The target is a PRC-barrel domain-containing protein from an unclassified member of Candidatus Bathyarchaeota, and the binder is a nanobody.

Target sequence: MFMRPSELEGKNVIETGGRILGTVSGIEFDLSSWKVTHLKVQLSYDSVESLGYKRPRLGRVEIKVPVDVVKAVSDVITIDKSIKDLRRPT

Starting nanobody, the first reference: QVQLVETGGGLVQPGGSLRLSCTASGFSGYIVRWTWYRQAPGKQRELVAVINILSGSINYTDSVRGRFTISRDNTKNMVYLQMNSLKPEDTAVYYCNVLNLTSWGQGTQVTVSS

Every structure and every outcome below is computed, not measured, so read each effect on binding as a prediction.

### Trial 1: S55W, S57N, L99Y

What happens if two CDR2 serines become Trp and Asn while a CDR3 leucine becomes Tyr? The triple mutant is less likely to bind, by the model, so the reference stays. In the reference, the binder's Ser55 hydrogen-bonds to the target's Asp68, Ser57 grazes the same residue, and Leu99 rests against Lys71. The model finds no reliable placement for the mutant. Trp55 is far bulkier than serine and may not fit beside Asp68, but the three mutations can't be told apart.

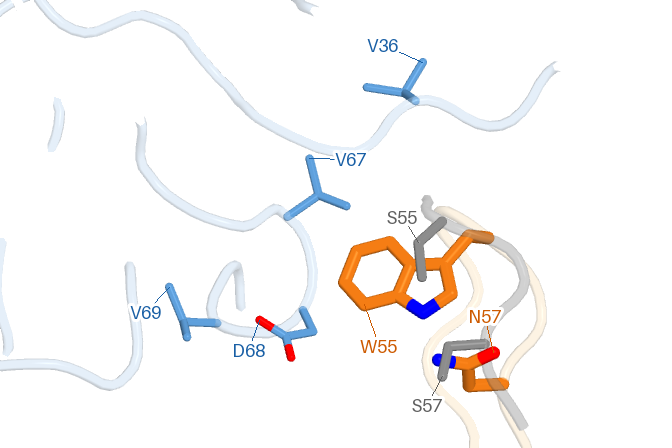
S55W and S57N in CDR2, with the old side chains in gray, the new ones in orange and target residues, including Val67 and Asp68, in blue. Dashes in these pictures mark polar contacts in a single prediction; a bond that most other predictions lack is treated as absent in the text.

### Trial 2: G29N, N52G, S55G

Can CDR2 do without two polar side chains, with an Asn added in CDR1 at Gly29? This trio is predicted to weaken binding by a large margin, and the reference is unchanged. Asn52 had reached the backbone of the target's Val67, and Ser55 had bonded to Asp68. Glycine has no side chain to make either hydrogen bond, which probably contributes. Gly29 only skims Val73 and Ser74, and the share owed to G29N is unknown.

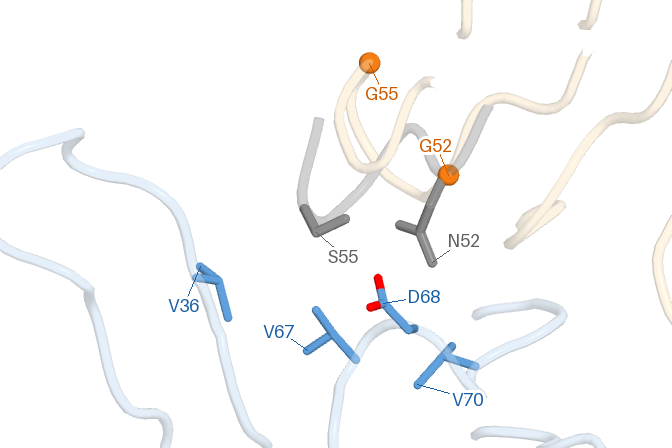
N52G and S55G, laid onto the earlier design's pose, near the target's Val67 and Asp68.

### Trial 3: I31S, N100G

Do two residues at the edge of the contact, Ile31 in CDR1 and Asn100 in CDR3, tolerate smaller replacements? With Ser and Gly there, the nanobody is less likely to bind, by the model, and the reference holds. Ile31 lightly touches the target's Lys71 and Ala72; Asn100 lightly touches Lys71 and Asp80. Both mutations trim the side chain, so lost contact is a reasonable guess, though the model gives no dependable pose to confirm it.

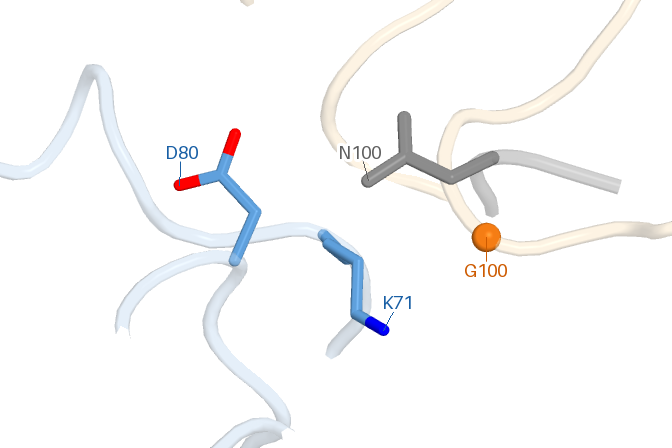
N100G in CDR3, beside the target's Lys71 and Asp80.

### Trial 4: V32W

Would a large aromatic ring serve better than valine in the middle of CDR1? On its own, V32W is predicted to weaken binding, and Val32 remains in the reference. This valine sits against the target's Val70, Lys71 and Ala72, and its backbone pairs with that of Lys71. Tryptophan is just as suited to greasy surroundings but much larger, so crowding in this version of the loop is a plausible cause. No trustworthy pose shows it directly.

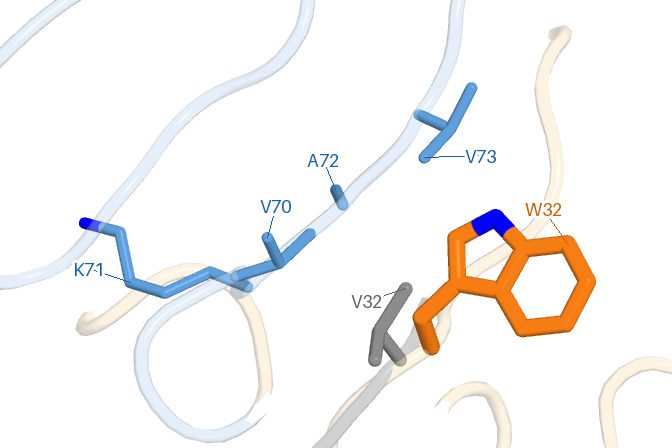
V32W in CDR1, with the target's Val70, Lys71, Ala72 and Val73.

### Trial 5: I31L, V32T

What about gentler changes at the same spot, Ile31 to Leu and Val32 to Thr? The pair is less likely to bind, by the model, and is not carried forward. I31L keeps the side chain greasy and similar in size, whereas V32T puts a polar hydroxyl where valine had lain against Val70 and Ala72. That loss of greasiness may matter more, but the trial doesn't separate the two.

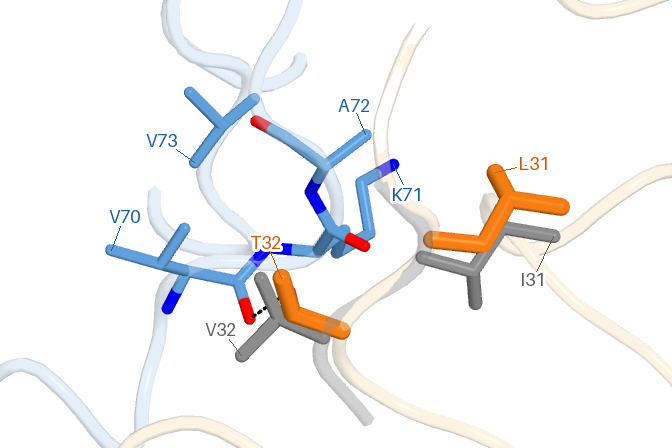
I31L and V32T in CDR1, near the target's Val70, Lys71, Ala72 and Val73.

### Trial 6: T102S

Does a one-methyl trim near the end of CDR3 register at all? T102S leaves predicted binding about the same, and the reference keeps its threonine. Neither Thr102 nor Ser102 has a lasting contact with the target, which fits the flat result. The binder's Asn52 does pick up a hydrogen bond to the backbone of the target's Asp68 in this model, with no visible benefit overall.

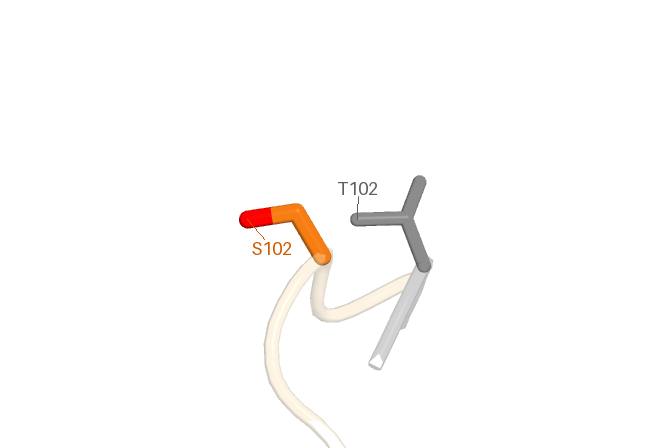
T102S in CDR3, with no target residue close enough to be drawn.

### Trial 7: I31E, V32L

Could an acidic residue at position 31 exploit the nearby Lys71, with leucine next door at 32? By the model, this double mutant is less likely to bind, so Ile31 and Val32 stay. Opposite charges should attract, yet no confident arrangement emerges in which Glu31 meets Lys71. Giving up a greasy side chain at 31 may cost more than the charge returns, though V32L could equally be to blame.

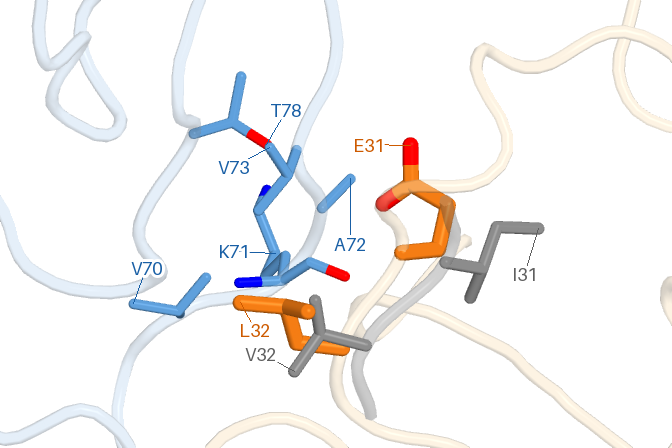
I31E and V32L, laid onto the earlier design's pose, near target residues including Val70, Lys71 and Ala72.

### Trial 8: L99R

What does a positive charge do at position 99 in CDR3? L99R alone is predicted to weaken binding, and the reference keeps Leu99. That leucine leans on the target's Lys71. Arginine brings a second positive charge to the same place, and like charges repel, which is the likeliest reason for the drop.

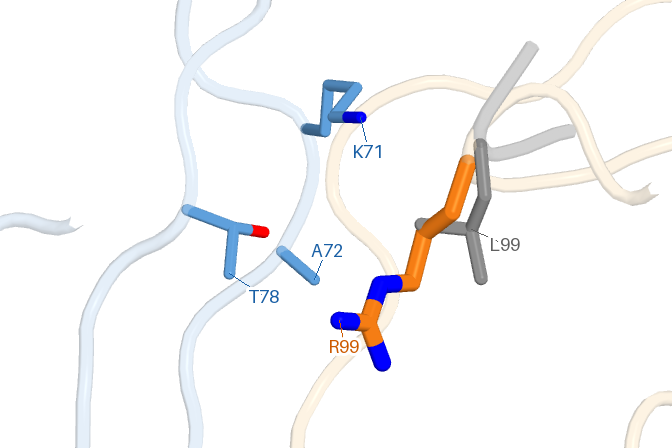
L99R in CDR3, facing the target's Lys71, Ala72 and Thr78.

### Trial 9: F27L, G56D

Can CDR1 give up the aromatic ring of Phe27 while CDR2 gains an acid at Gly56? Together these mutations make the nanobody less likely to bind, by the model, and neither is kept. Phe27 covers the target's Ala72 and Ser74, and leucine offers a smaller surface without the ring. Gly56 sits near Lys35, where an Asp might have been welcome, so F27L is the easier suspect, but only a suspect.

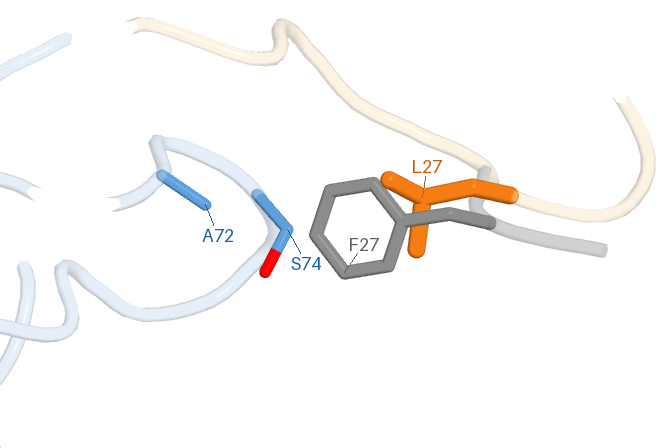
F27L in CDR1, against the target's Ala72 and Ser74.

### Trial 10: G29S, I31A, R33N

How much does CDR1 depend on Arg33, tested here alongside smaller changes at Gly29 and Ile31? The triple mutant is predicted to weaken binding, and the reference goes on as before. Arg33 forms a salt bridge with the target's Asp80, and its backbone pairs with that of Lys71. Asparagine carries no charge, so it can't replace the salt bridge; that is a likely part of the loss, alongside whatever G29S and I31A contribute.

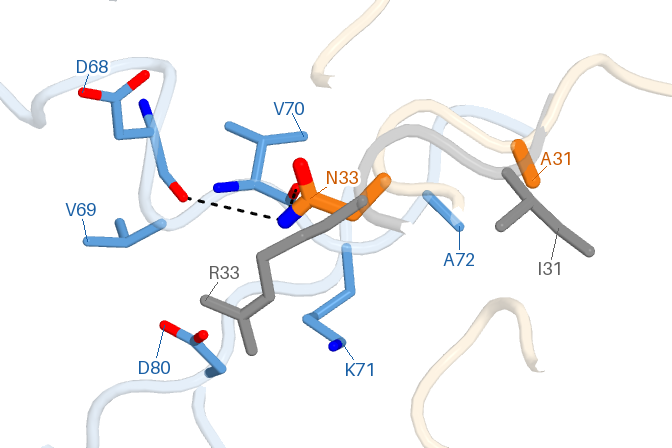
I31A and R33N in CDR1, near target residues including Lys71, Ala72 and Asp80.

### Trial 11: I31R

If Glu at position 31 came with a second mutation, what does a charged residue do there alone? I31R is less likely to bind, by the model, and Ile31 stays. Arginine would sit close to the target's Lys71, another positive charge. Repulsion may play a part, as may the loss of isoleucine's greasy surface against Ala72.

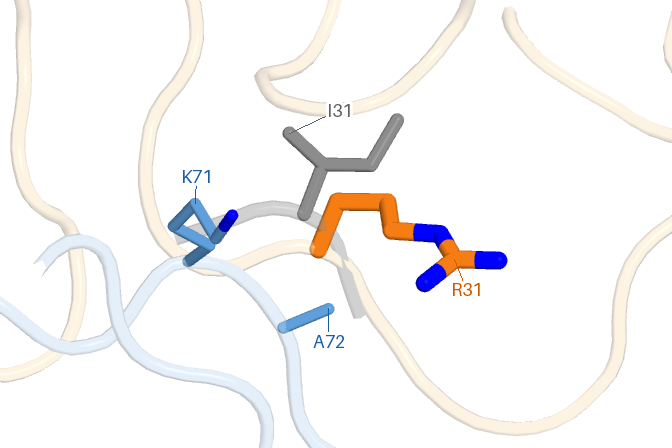
I31R in CDR1, beside the target's Lys71 and Ala72.

### Trial 12: S28N, N52R

Position 52 failed as glycine in company; what if it becomes a long, positive arginine, with S28N in CDR1? This pair is predicted to strengthen binding, and both mutations enter the reference. Asn52 had bonded to the backbone of Val67. Arg52 instead bonds to the backbone of the target's Asp68 and lies against that residue, where its positive charge suits the acid. Asn28 merely brushes Ser74, so arginine looks like the larger contributor, though the pair was never split. Some CDR1 contacts thin out: Tyr30 leaves Met3, and Val32 leaves Ala72.

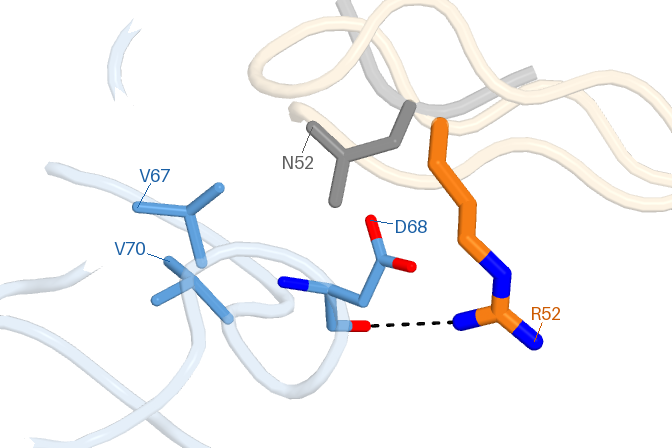
N52R in CDR2, near the target's Val67, Asp68 and Val70.

### Trial 13: N28S, G29Y, L99Y

Starting from the new reference, can Asn28 go back to Ser while tyrosines replace Gly29 and Leu99? The combination is far less likely to bind, by the model, and the reference keeps Asn28. Gly29 is close to the target's Val73 and Ser74, so a bulky tyrosine could clash there. With three changes and no reliable pose, that stays a guess.

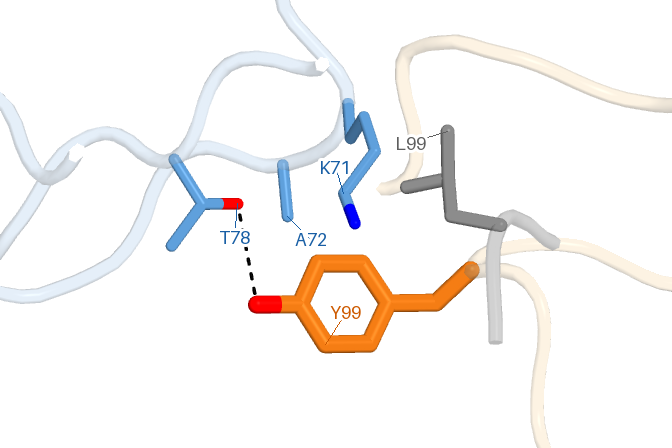
L99Y in CDR3, near the target's Lys71, Ala72 and Thr78.

### Trial 14: N100D

What does a single negative charge do at position 100 in CDR3? N100D is predicted to strengthen binding and joins the reference. Asn100 has no lasting contact in the updated design, while Asp100 forms a salt bridge with the target's Lys71. Because this mutation was made alone, the gain is its own, and the pairing of opposite charges is the natural explanation.

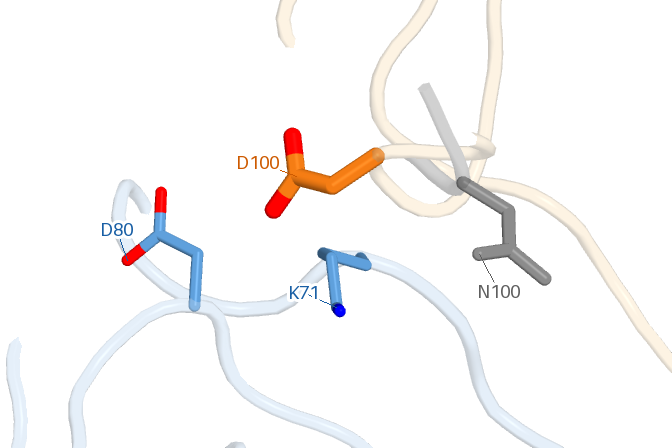
N100D in CDR3, with the target's Lys71 and Asp80.

### Trial 15: V32W, L54I, V98P

Does tryptophan at position 32 fare any differently in the updated reference, now joined by L54I and V98P? The trio is far more likely to bind, by the model, and all three mutations are carried forward. Trp32 now lies against the target's Leu8, Val67, Val70 and Val73, a broad greasy surface that suits a large aromatic ring, and keeps its backbone bond to Lys71. Ile54 still meets Val67 but not Val70, and Pro98 only skims Lys71. Elsewhere, Phe27 gains Ser74, the backbone of Ser55 bonds to Lys35, and Leu99 lets go of Lys71. V32W alone failed in the starting design, so its setting seems to matter; which change made the difference is unresolved.

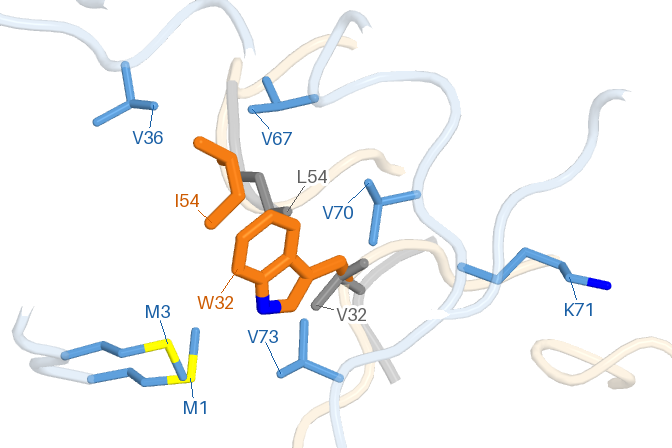
V32W and L54I, among target residues including Val67, Val70 and Val73.

### Trial 16: F27Y, S57L, D100P

Can Phe27 take on a hydroxyl, Ser57 turn greasy and Asp100 become proline? Together they are predicted to weaken binding severely, so the reference stands. Proline is uncharged and can't keep Asp100's salt bridge with the target's Lys71, a probable part of the damage. Tyr27 keeps an aromatic ring but adds polarity near Ala72, and Leu57 replaces a small polar residue beside Asp68; their shares are unknown.

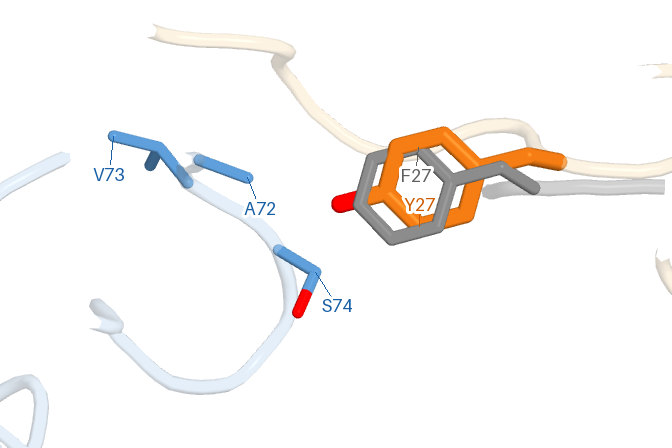
F27Y in CDR1, laid onto the earlier design's pose, near the target's Ala72, Val73 and Ser74.

### Trial 17: Y30L, S57Y

Is the ring of Tyr30 needed against the target's two methionines, and can Ser57 carry a ring instead? With Y30L and S57Y, the nanobody is far less likely to bind, by the model, and the reference is unchanged. Yet Leu30 still covers Met1 and Met3 and keeps the backbone bond to Val73, while Tyr57 touches Asp68 as lightly as serine did. Trp32 loses Leu8, and Ser55 loses its backbone bond to Lys35. Those modest losses don't fully explain so large a drop.

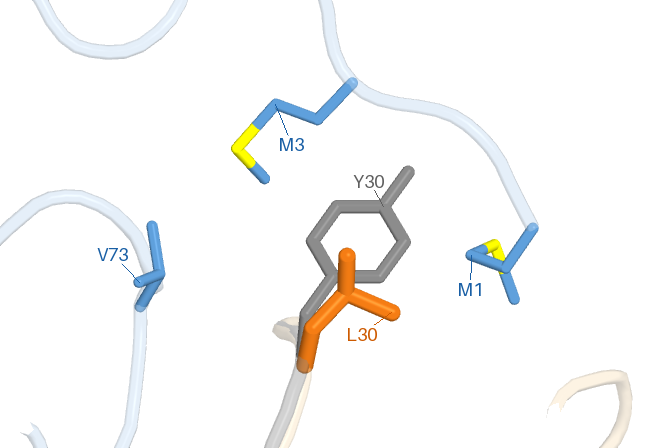
Y30L in CDR1, against the target's Met1, Met3 and Val73.

### The design that comes out ahead

The best design is the reference from trial 15. It carries S28N, V32W, N52R, L54I, V98P and N100D, and is far more likely to bind than the starting nanobody, by the model.

Final sequence: QVQLVETGGGLVQPGGSLRLSCTASGFNGYIWRWTWYRQAPGKQRELVAVIRIISGSINYTDSVRGRFTISRDNTKNMVYLQMNSLKPEDTAVYYCNPLDLTSWGQGTQVTVSS

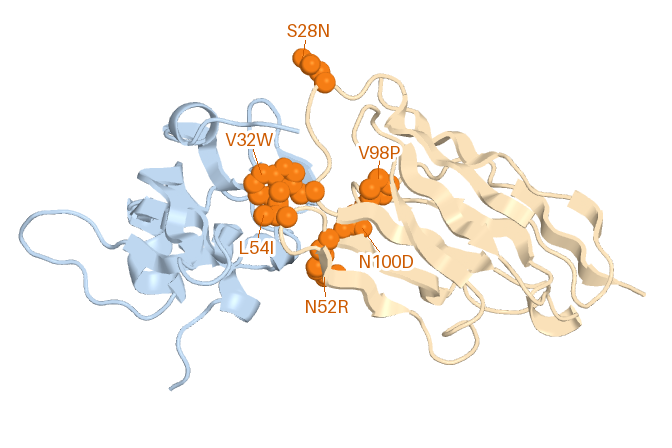
The whole final complex, with the target in pale blue, the binder in pale orange and the side chains that differ from the start as orange spheres.

### What this target wants from a binder

The predictions favor a greasy center ringed by matched charges. In CDR1, position 32 favors a large aromatic side chain over the target's Leu8, Val67, Val70 and Val73, but only in the later setting. Phe27 and Tyr30 are best left alone: their replacements did worse, though always in company. Ile31 is worth keeping too, since no substitute helped, and Arg alone hurt.

Charge placement is the clearest lesson. The target's Asp68 and Asp80 favor positive partners, which Arg52 and Arg33 supply; in the final model, Arg52 bridges to Asp80 as well. Lys71 favors a negative partner at position 100, the best-isolated gain of all, and a positive one at 99 is to be avoided.

In CDR2, a small polar Ser55 suits Asp68 and Lys35, and a greasy residue at 54 suits Val67. Bulk or glycine at 55, and any change tried at Gly29 or Ser57, came with weaker predicted binding, but never in isolation, so treat those as cautions rather than rules.